Design review: an antibody Fv against a DUF892 family protein from Nocardioides

The binder covers a surface with two characters: the sides of target helices, and a loop rich in arginine that also carries two exposed aromatic residues. The target is a DUF892 family protein from unclassified Nocardioides, possibly one domain of it. The binder is an antibody Fv, heavy plus light chain, numbered sequentially along each chain. All structures and outcomes here are computed from models and interface scores; none is measured.

Target sequence: MTTTTEIVLAEELQSLHTSYVRAINSAIDSGDDQSARDLGVAHDREKAALVAAHRGRASSRPRWFRRR
Starting design: VH: QVQLPESGPRLVKPSETLSLTCSVSGESITSGEKWWTWIRQHPGKGLEWIGNIDPDGITFYSPSLKTRLTISIDTSKNQFYLRLNSATAADTAVYYCARIGLIEDPEGPLHVVMGVWGQGTTVTVSS VL: DIVMTQSPLSLPVTPGEPASISCRSSQSLLDDEGFTYLDWYLQKPGQSPQLLIYLVSKRLSGVPDRFSGSGSGTYFTLKISRVEAEDVGVYYCMQMLEPPITFGQGTKVEIK

Predicted structure:
Amino acid sequence: MTTTTEIVLAEELQSLHTSYVRAINSAIDSGDDQSARDLGVAHDREKAALVAAHRGRASSRPRWFRRR
Amino acid sequence: QVQLPESGPRLVKPSETLSLTCSVSGESITSGEKWWTWIRQHPGKGLEWIGNIDPDGITFYSPSLKTRLTISIDTSKNQFYLRLNSATAADTAVYYCARIGLIEDPEGPLHVVMGVWGQGTTVTVSS
Amino acid sequence: DIVMTQSPLSLPVTPGEPASISCRSSQSLLDDEGFTYLDWYLQKPGQSPQLLIYLVSKRLSGVPDRFSGSGSGTYFTLKISRVEAEDVGVYYCMQMLEPPITFGQGTKVEIK
Repeated sequence: MTTTTEIVLAEELQSLHTSYVRAINSAIDSGDDQSARDLGVAHDREKAALVAAHRGRASSRPRWFRRR
Repeated sequence: QVQLPESGPRLVKPSETLSLTCSVSGESITSGEKWWTWIRQHPGKGLEWIGNIDPDGITFYSPSLKTRLTISIDTSKNQFYLRLNSATAADTAVYYCARIGLIEDPEGPLHVVMGVWGQGTTVTVSS
Repeated sequence: DIVMTQSPLSLPVTPGEPASISCRSSQSLLDDEGFTYLDWYLQKPGQSPQLLIYLVSKRLSGVPDRFSGSGSGTYFTLKISRVEAEDVGVYYCMQMLEPPITFGQGTKVEIK
């Protein structure tokens, strides 16, 4: 079962993917191979940062503390 | 800076009610997600949890004390209280109030700790 | 009720040497969201208990890095890499998974 937090991460990753695909395709269409490669590296780094931030956002509360 | 001084009579006669007050300073007793807690420590012994109360008055009590125990809160005075009926010599201890609340991990998440304690007050139950 | 059992109960140490304290719970302290509610406290002579470690291994801000916690499920360890004189006192493990909140018996660390 997918949690609200996992849904948000998936949406953020999809948005990031869409933005980078558009930028990479624009660089390829312009013949700018170096920019296309640099964008690929940047995309991988930002994906890793987003996953790491998502895991760092997991707060903890024992069930009795929440009263519900 | 949050402080939790305990107060009340230091000598209680057997069969009488042990009553203590925790006066919360430095924050509102109702602000944020938290539980207010009583802990005791018998002479030369370890720590024993007595019970918790939240700002809405919901309680959890130690099963061994539950039949004699009342924990209550007065939000207008920023205080919470311990009453332990029918005191015996076995209730002689240092009593602490404490706060169970949220702390922020340096990376941002919130976690629950019992991180703020009063200085403790000694109660002796003796004739 | 979750019973917390510490070992050893008395731990004389030589300054500068490591110390290790174990804590065992009668049930797993892991919740259904992947968190383990095991905390460590130090009560220095004449003082209230102070939190050192929460969630098994997380040091509270201001706690020296010579303190480390580890473990999982039902078995946990607090280590002091180099004991200093200010580290003397009684160490308690505590579970906060469910009421009644319960403590280990305490481990008295003292300089020999």

In the starting model, target W64 and F65 are the hydrophobic centre. Heavy W35, F60 and I100 and light M96, P99 and I101 surround W64, while heavy V112 lies against R61, P62 and F65. Acids answer the arginines: heavy E33 pairs with R61, heavy D54 with R67, light D32 with R63 and light E33 with R66. Light F35 and Y37 cover the stretch from A58 to P62. The starting design is the first template, and each round is compared with the template of that moment.

1. Round 1 makes heavy E107Y (CDR-H3) and light F35V (CDR-L1). Predicted binding is reduced, and the template stays. E107 has no steady target contact, whereas light F35 rests against A58, S59 and S60. The model places neither new side chain reliably. V35 is smaller and not aromatic, so lost packing may contribute.

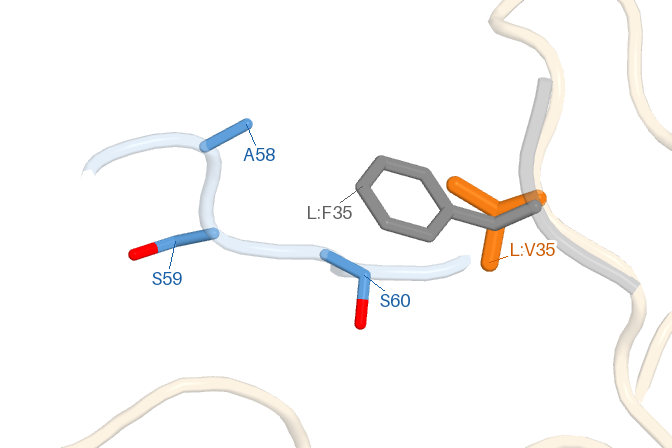
Light F35V, old side chain gray and new one orange, with target residues A58, S59 and S60 in blue. In every panel, a dashed line is a polar contact in that particular model; the description keeps to bonds found in a majority of the models.

2. Round 2 combines heavy I58Y (CDR-H2), heavy I100K and L110H (CDR-H3) and light F35L. The set is predicted to be strongly deleterious; the template is kept. I58 lies against R67, I100 against W64 and F65, and L110 bonds through its backbone to S59 and S60. None of the replacements has a dependable position. K100 puts a positive charge into a hydrophobic contact beside many arginines, a likely part of the loss.

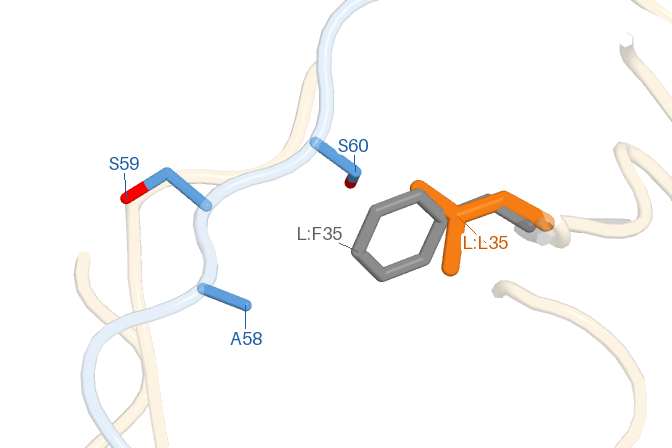
Light F35L beside target residues A58, S59 and S60.

3. Round 3 tries heavy N52I, I58P and F60Y (all CDR-H2) with light Y37V (CDR-L1). A predicted loss follows, and nothing is carried forward. N52 only grazes W64, I58 touches R67, and F60 sits against W64. Light Y37 covers S60, R61 and P62, and its side chain hydrogen-bonds to the backbone of R61. The new contacts cannot be read with confidence, but valine has no side-chain group to replace that hydrogen bond.

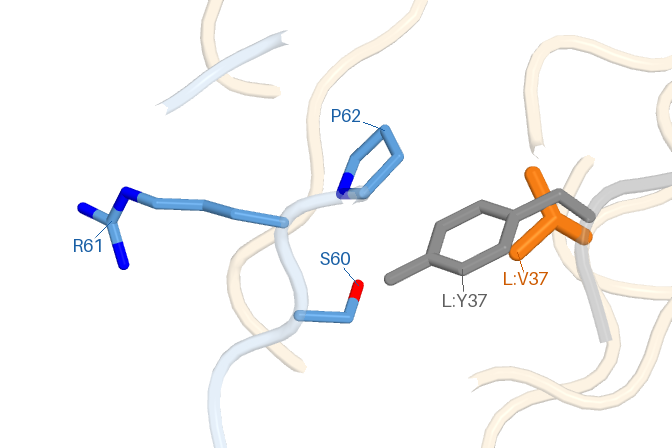
Light Y37V beside target residues S60, R61 and P62.

4. Round 4 pairs heavy D56G (CDR-H2) with heavy I100L (CDR-H3). This is expected to reduce affinity, so the template stands. D56 comes only slightly near R67, and I100 fills space against W64 and F65. The modelled positions of G56 and L100 are uncertain. Glycine removes a negative charge near an arginine, which may matter; leucine is as hydrophobic as isoleucine, and its share is unclear.

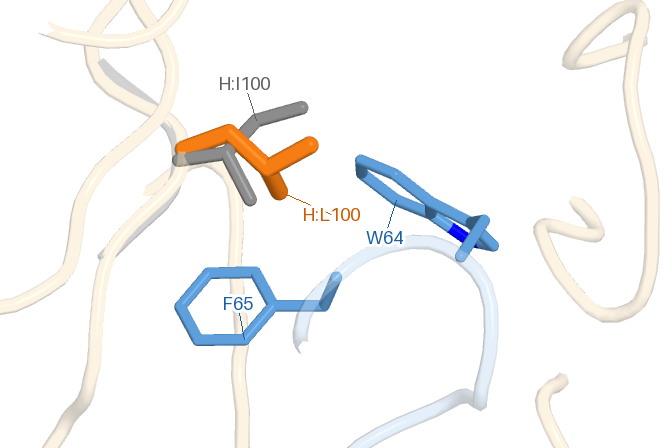
Heavy I100L beside target residues W64 and F65.

5. Round 5 introduces heavy G101P and V112Y, both in CDR-H3. The pair is predicted to be damaging and is dropped. G101 makes slight contact with F65, while V112 nestles against R61, P62 and F65. Neither new residue is placed with confidence. Tyrosine is much larger than valine, so crowding is a reasonable suspicion, though proline's rigidity could equally disturb the loop.

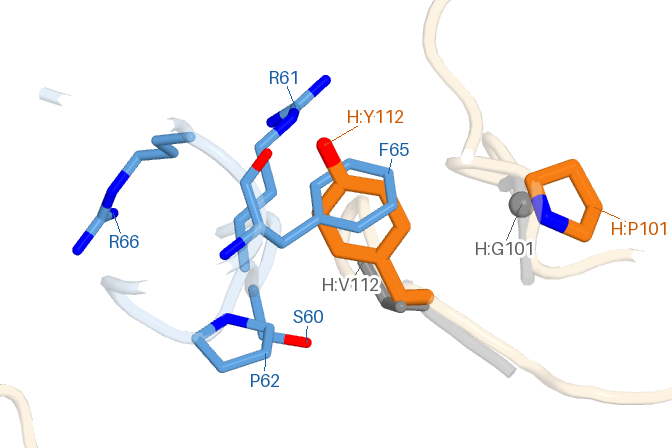
Heavy V112Y and G101P beside target residues S60, R61, P62, F65 and R66.

6. Round 6 returns to the same loop with heavy I100N and V112I. Predicted binding is again reduced, leaving the template unchanged. I100 and V112 still supply hydrophobic contact with W64, F65, R61 and P62, and the model does not settle where their replacements go. Asparagine is polar and suits the aromatic pair poorly, a probable contributor; isoleucine is a milder change.

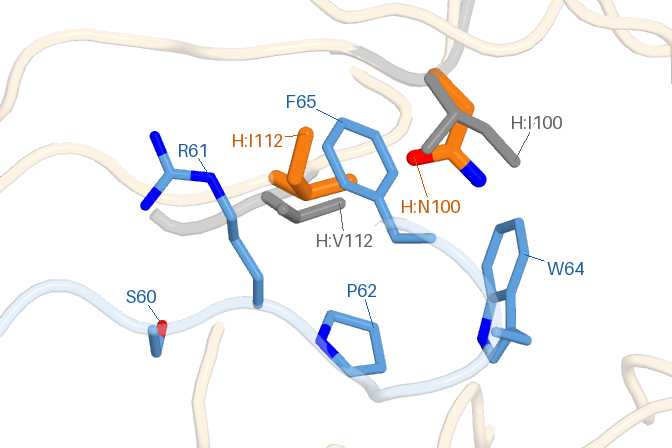
Heavy V112I and I100N beside target residues S60, R61, P62, W64 and F65.

7. Round 7 makes heavy I100T and L110Y in CDR-H3. It brings a predicted loss, and neither substitution is kept. I100 contacts W64 and F65; L110 holds S59 and S60 through its backbone. The replacements have no clear modelled positions. Threonine offers less hydrophobic surface, which may hurt, while the effect of Y110 cannot be separated.

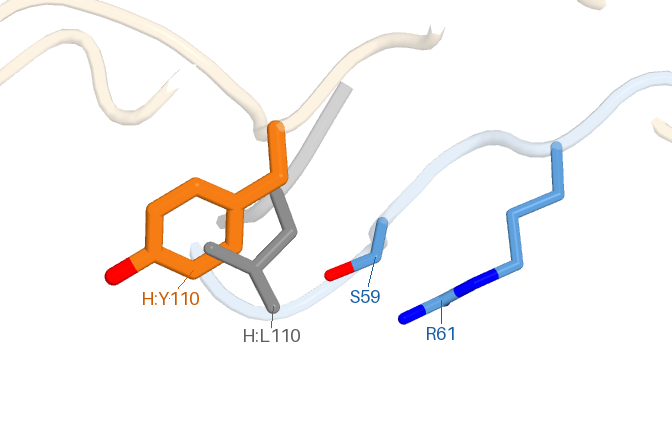
Heavy L110Y beside target residues S59 and R61.

8. Round 8 applies heavy D54N (CDR-H2) and heavy P109N (CDR-H3). Together they give a clear predicted gain, and both enter the template. D54 loses its salt bridge with R67, but N54 hydrogen-bonds to that residue's backbone. P109 touches R57 and A58; N109 keeps only A58. Heavy I58 also reaches R68. These modest exchanges do not explain the gain, and the two substitutions are not separated.

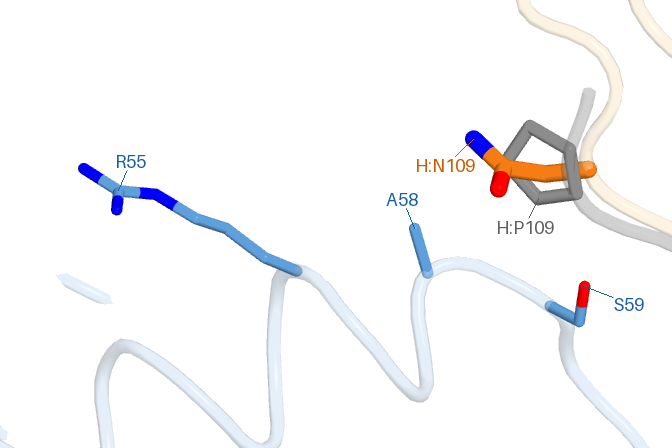
Heavy P109N beside target residues R55, A58 and S59.

9. Round 9 changes heavy W35Y (CDR-H1), heavy V112L (CDR-H3) and light E33D and F35Y (CDR-L1). Predicted binding falls, and the template is retained. The pose shifts. Y35 keeps F65 but loses W64 and a hydrogen bond to the backbone of F65. L112 holds its neighbours and adds a backbone bond to S60. Light D33 loses the salt bridge with R66, although light D31 now pairs with R63 and R66, and light Y35 touches only S60. Heavy I100 also leaves W64. Weaker packing around W64 may outweigh the new charge pairs.

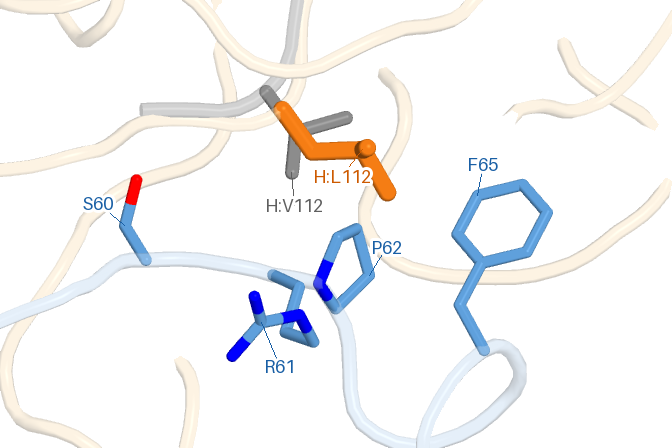
Heavy V112L beside target residues S60, R61, P62 and F65.

10. Round 10 makes heavy N54Y (CDR-H2) and light E98L (CDR-L3). The pair is predicted to be deleterious and is not adopted. Y54 exchanges its bond to the backbone of R67 for one to the backbone of F65, and lies against F65 and R67. Light residue 98 stays at the edge of W64 either way. The pose moves: heavy D56 gains a salt bridge with R67, but heavy W35 loses W64 and I58 loses R68. The contacts give no clear reason for the result.

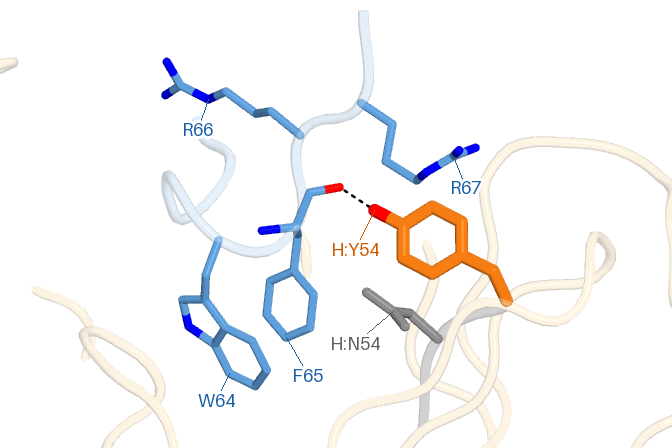
Heavy N54Y beside target residues W64, F65, R66 and R67.

11. Round 11 sets heavy W35Y and E107H alongside light Y37K and I101L. The group is predicted to be beneficial, a clear gain, and all four are carried forward. Y35 still covers W64 and F65. H107 newly meets H54, including a hydrogen bond to its backbone. Light K37 gives up R61 and P62 but hydrogen-bonds to the backbone of S60, and light L101 keeps W64. In the shifted pose, N109 reaches A53 and G56, while L110 loses its backbone bonds. The new contacts near H54 may help, but no single substitution can be credited.

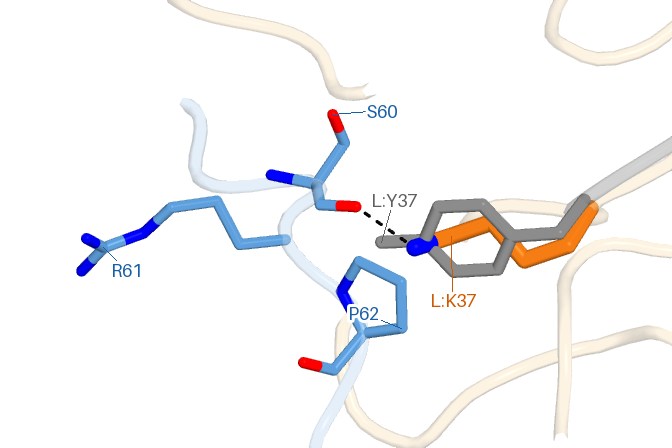
Light Y37K beside target residues S60, R61 and P62.

12. Round 12 tests heavy Y35F and D56Q with light D32E and G34D. A large predicted loss results, and the template is unchanged. F35 still covers W64 and F65, and residue 56 has no steady contact before or after. Light E32 keeps the salt bridge with R63 but not the backbone bond to R45; light D34 loses a light touch on the helix. Elsewhere, H107 lets go of H54 and N109 loses its bond to the backbone of A53. That weakened helix-side contact may contribute, but hardly accounts for so large a drop.

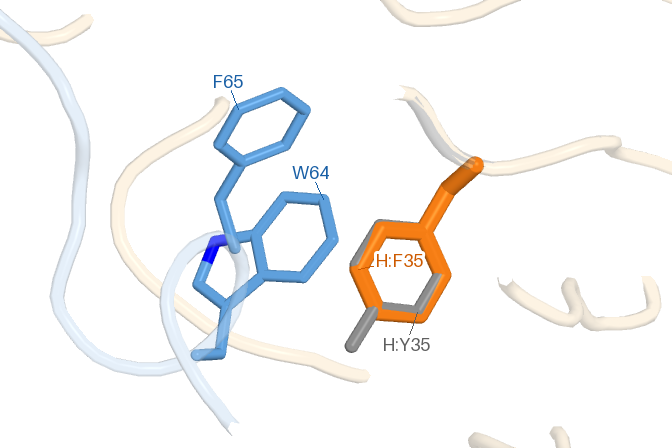
Heavy Y35F beside target residues W64 and F65.

13. Round 13 brings in heavy I58Y, H111T and V112W with light T36Y. This is expected to reduce affinity greatly, and the template holds. I58 lies along R67 and R68, H111 hydrogen-bonds to S60, V112 fills in against R61, P62 and F65, and light T36 hydrogen-bonds to E46. No replacement has a trustworthy pose. Tryptophan and tyrosine are far bulkier than valine and threonine, so crowding is plausible.

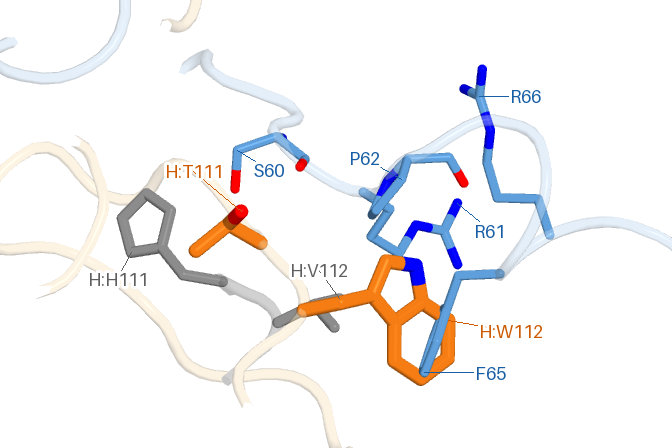
Heavy V112W and H111T beside target residues S60, R61, P62, F65 and R66.

14. Round 14 makes heavy N54Y, P55V and I58D, all in CDR-H2, plus light E98L. Predicted binding is clearly improved, and all four join the template. Y54 now lies against R66 and R68, V55 just meets R68, and D58 forms a salt bridge with R66. Heavy E33 also gains contact with R67 and R68, while light S72 loses a bond to the backbone of S19. An acid facing arginine is a likely help. N54Y and E98L also appeared in round 10, on a different template, so their own value remains open.

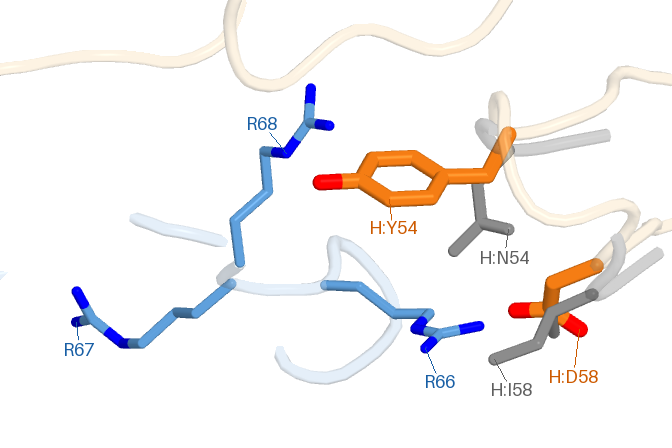
Heavy N54Y and I58D beside target residues R66, R67 and R68.

15. Round 15 alters heavy S31Y, G32L and Y35F in CDR-H1 and heavy F60Y in CDR-H2. The set is predicted to be severely damaging and is discarded. S31 lightly touches R68, G32 bonds to R68 through its backbone, and F60 lies against W64. Y35 packs against W64 and F65 and hydrogen-bonds to the backbones of W64 and R66. The new arrangement is unresolved, but phenylalanine lacks the hydroxyl needed for those side-chain bonds, a probable part of the loss.

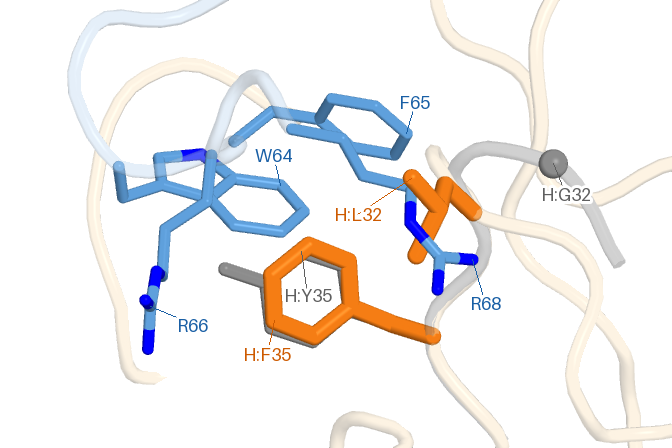
Heavy Y35F and G32L beside target residues W64, F65, R66 and R68.

16. Round 16 pairs heavy Y54D (CDR-H2) with heavy H107E (CDR-H3), restoring the starting residue at both positions. Predicted affinity drops sharply, so the template remains. Y54 lies against R66 and R68, and H107 against H54; neither acid has a reliable modelled position. Losing aromatic contact may matter, yet D54 once paired with R67, so the contacts leave the size of the loss unexplained.

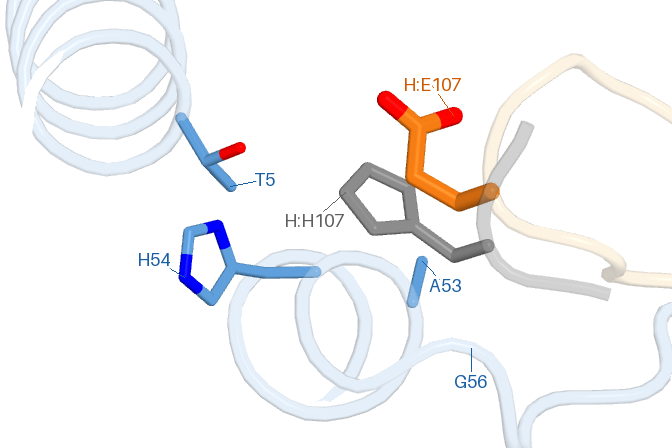
Heavy H107E beside target residues T5, A53, H54 and G56.

The best design overall is therefore the template from round 14, predicted to be far better than the starting design, with moderate confidence in its interface.

Final design: VH: QVQLPESGPRLVKPSETLSLTCSVSGESITSGEKYWTWIRQHPGKGLEWIGNIYVDGDTFYSPSLKTRLTISIDTSKNQFYLRLNSATAADTAVYYCARIGLIEDPHGNLHVVMGVWGQGTTVTVSS VL: DIVMTQSPLSLPVTPGEPASISCRSSQSLLDDEGFTKLDWYLQKPGQSPQLLIYLVSKRLSGVPDRFSGSGSGTYFTLKISRVEAEDVGVYYCMQMLLPPLTFGQGTKVEIK

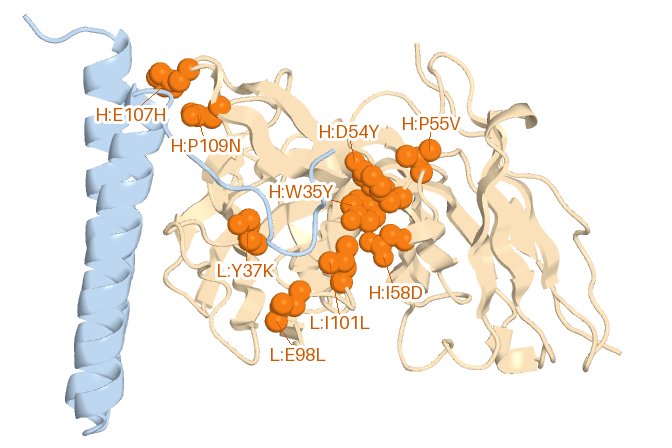
The whole final complex, target pale blue and binder pale orange, with side chains that differ from the start as orange spheres.

What this target wants from a binder, as far as the predictions go, is a hydrophobic cradle for W64 and F65, acids placed among the arginines, and small, well-fitted contacts along S59 to P62. Every round combined substitutions, so these are tendencies, not isolated effects.

Around W64 and F65, the predictions favor keeping heavy I100 and F60: lysine, leucine, asparagine and threonine at 100, and tyrosine at 60, appear only in losing sets. Heavy 35 seems to suit tyrosine, whose hydroxyl reaches the target backbone in the final model; both sets with phenylalanine there do much worse. Light M96, P99 and L101 complete the cradle, though the first two were never varied.

For the arginines, heavy D58 pairs with R66, and heavy E33 and light D32 pair with R61 and R63. Heavy D56 also pairs with R66 in the final model, and the sets that replace it lose. Charge alone is not enough, however: Y54 outlasts the return to aspartate, in a round that also changed H107.

Along S59 to P62, heavy V112 is best left small, since isoleucine, leucine, tyrosine and tryptophan all come with predicted losses. Light F35 is likewise favored over valine, leucine and tyrosine. Light 37 accepts lysine, which keeps a side-chain hydrogen bond to the backbone; valine cannot. Near the helix, H107 and N109 are worth retaining. Best avoided are bulk at tight positions, polar or positively charged groups at heavy 100, and several changes at once in loops that already fit.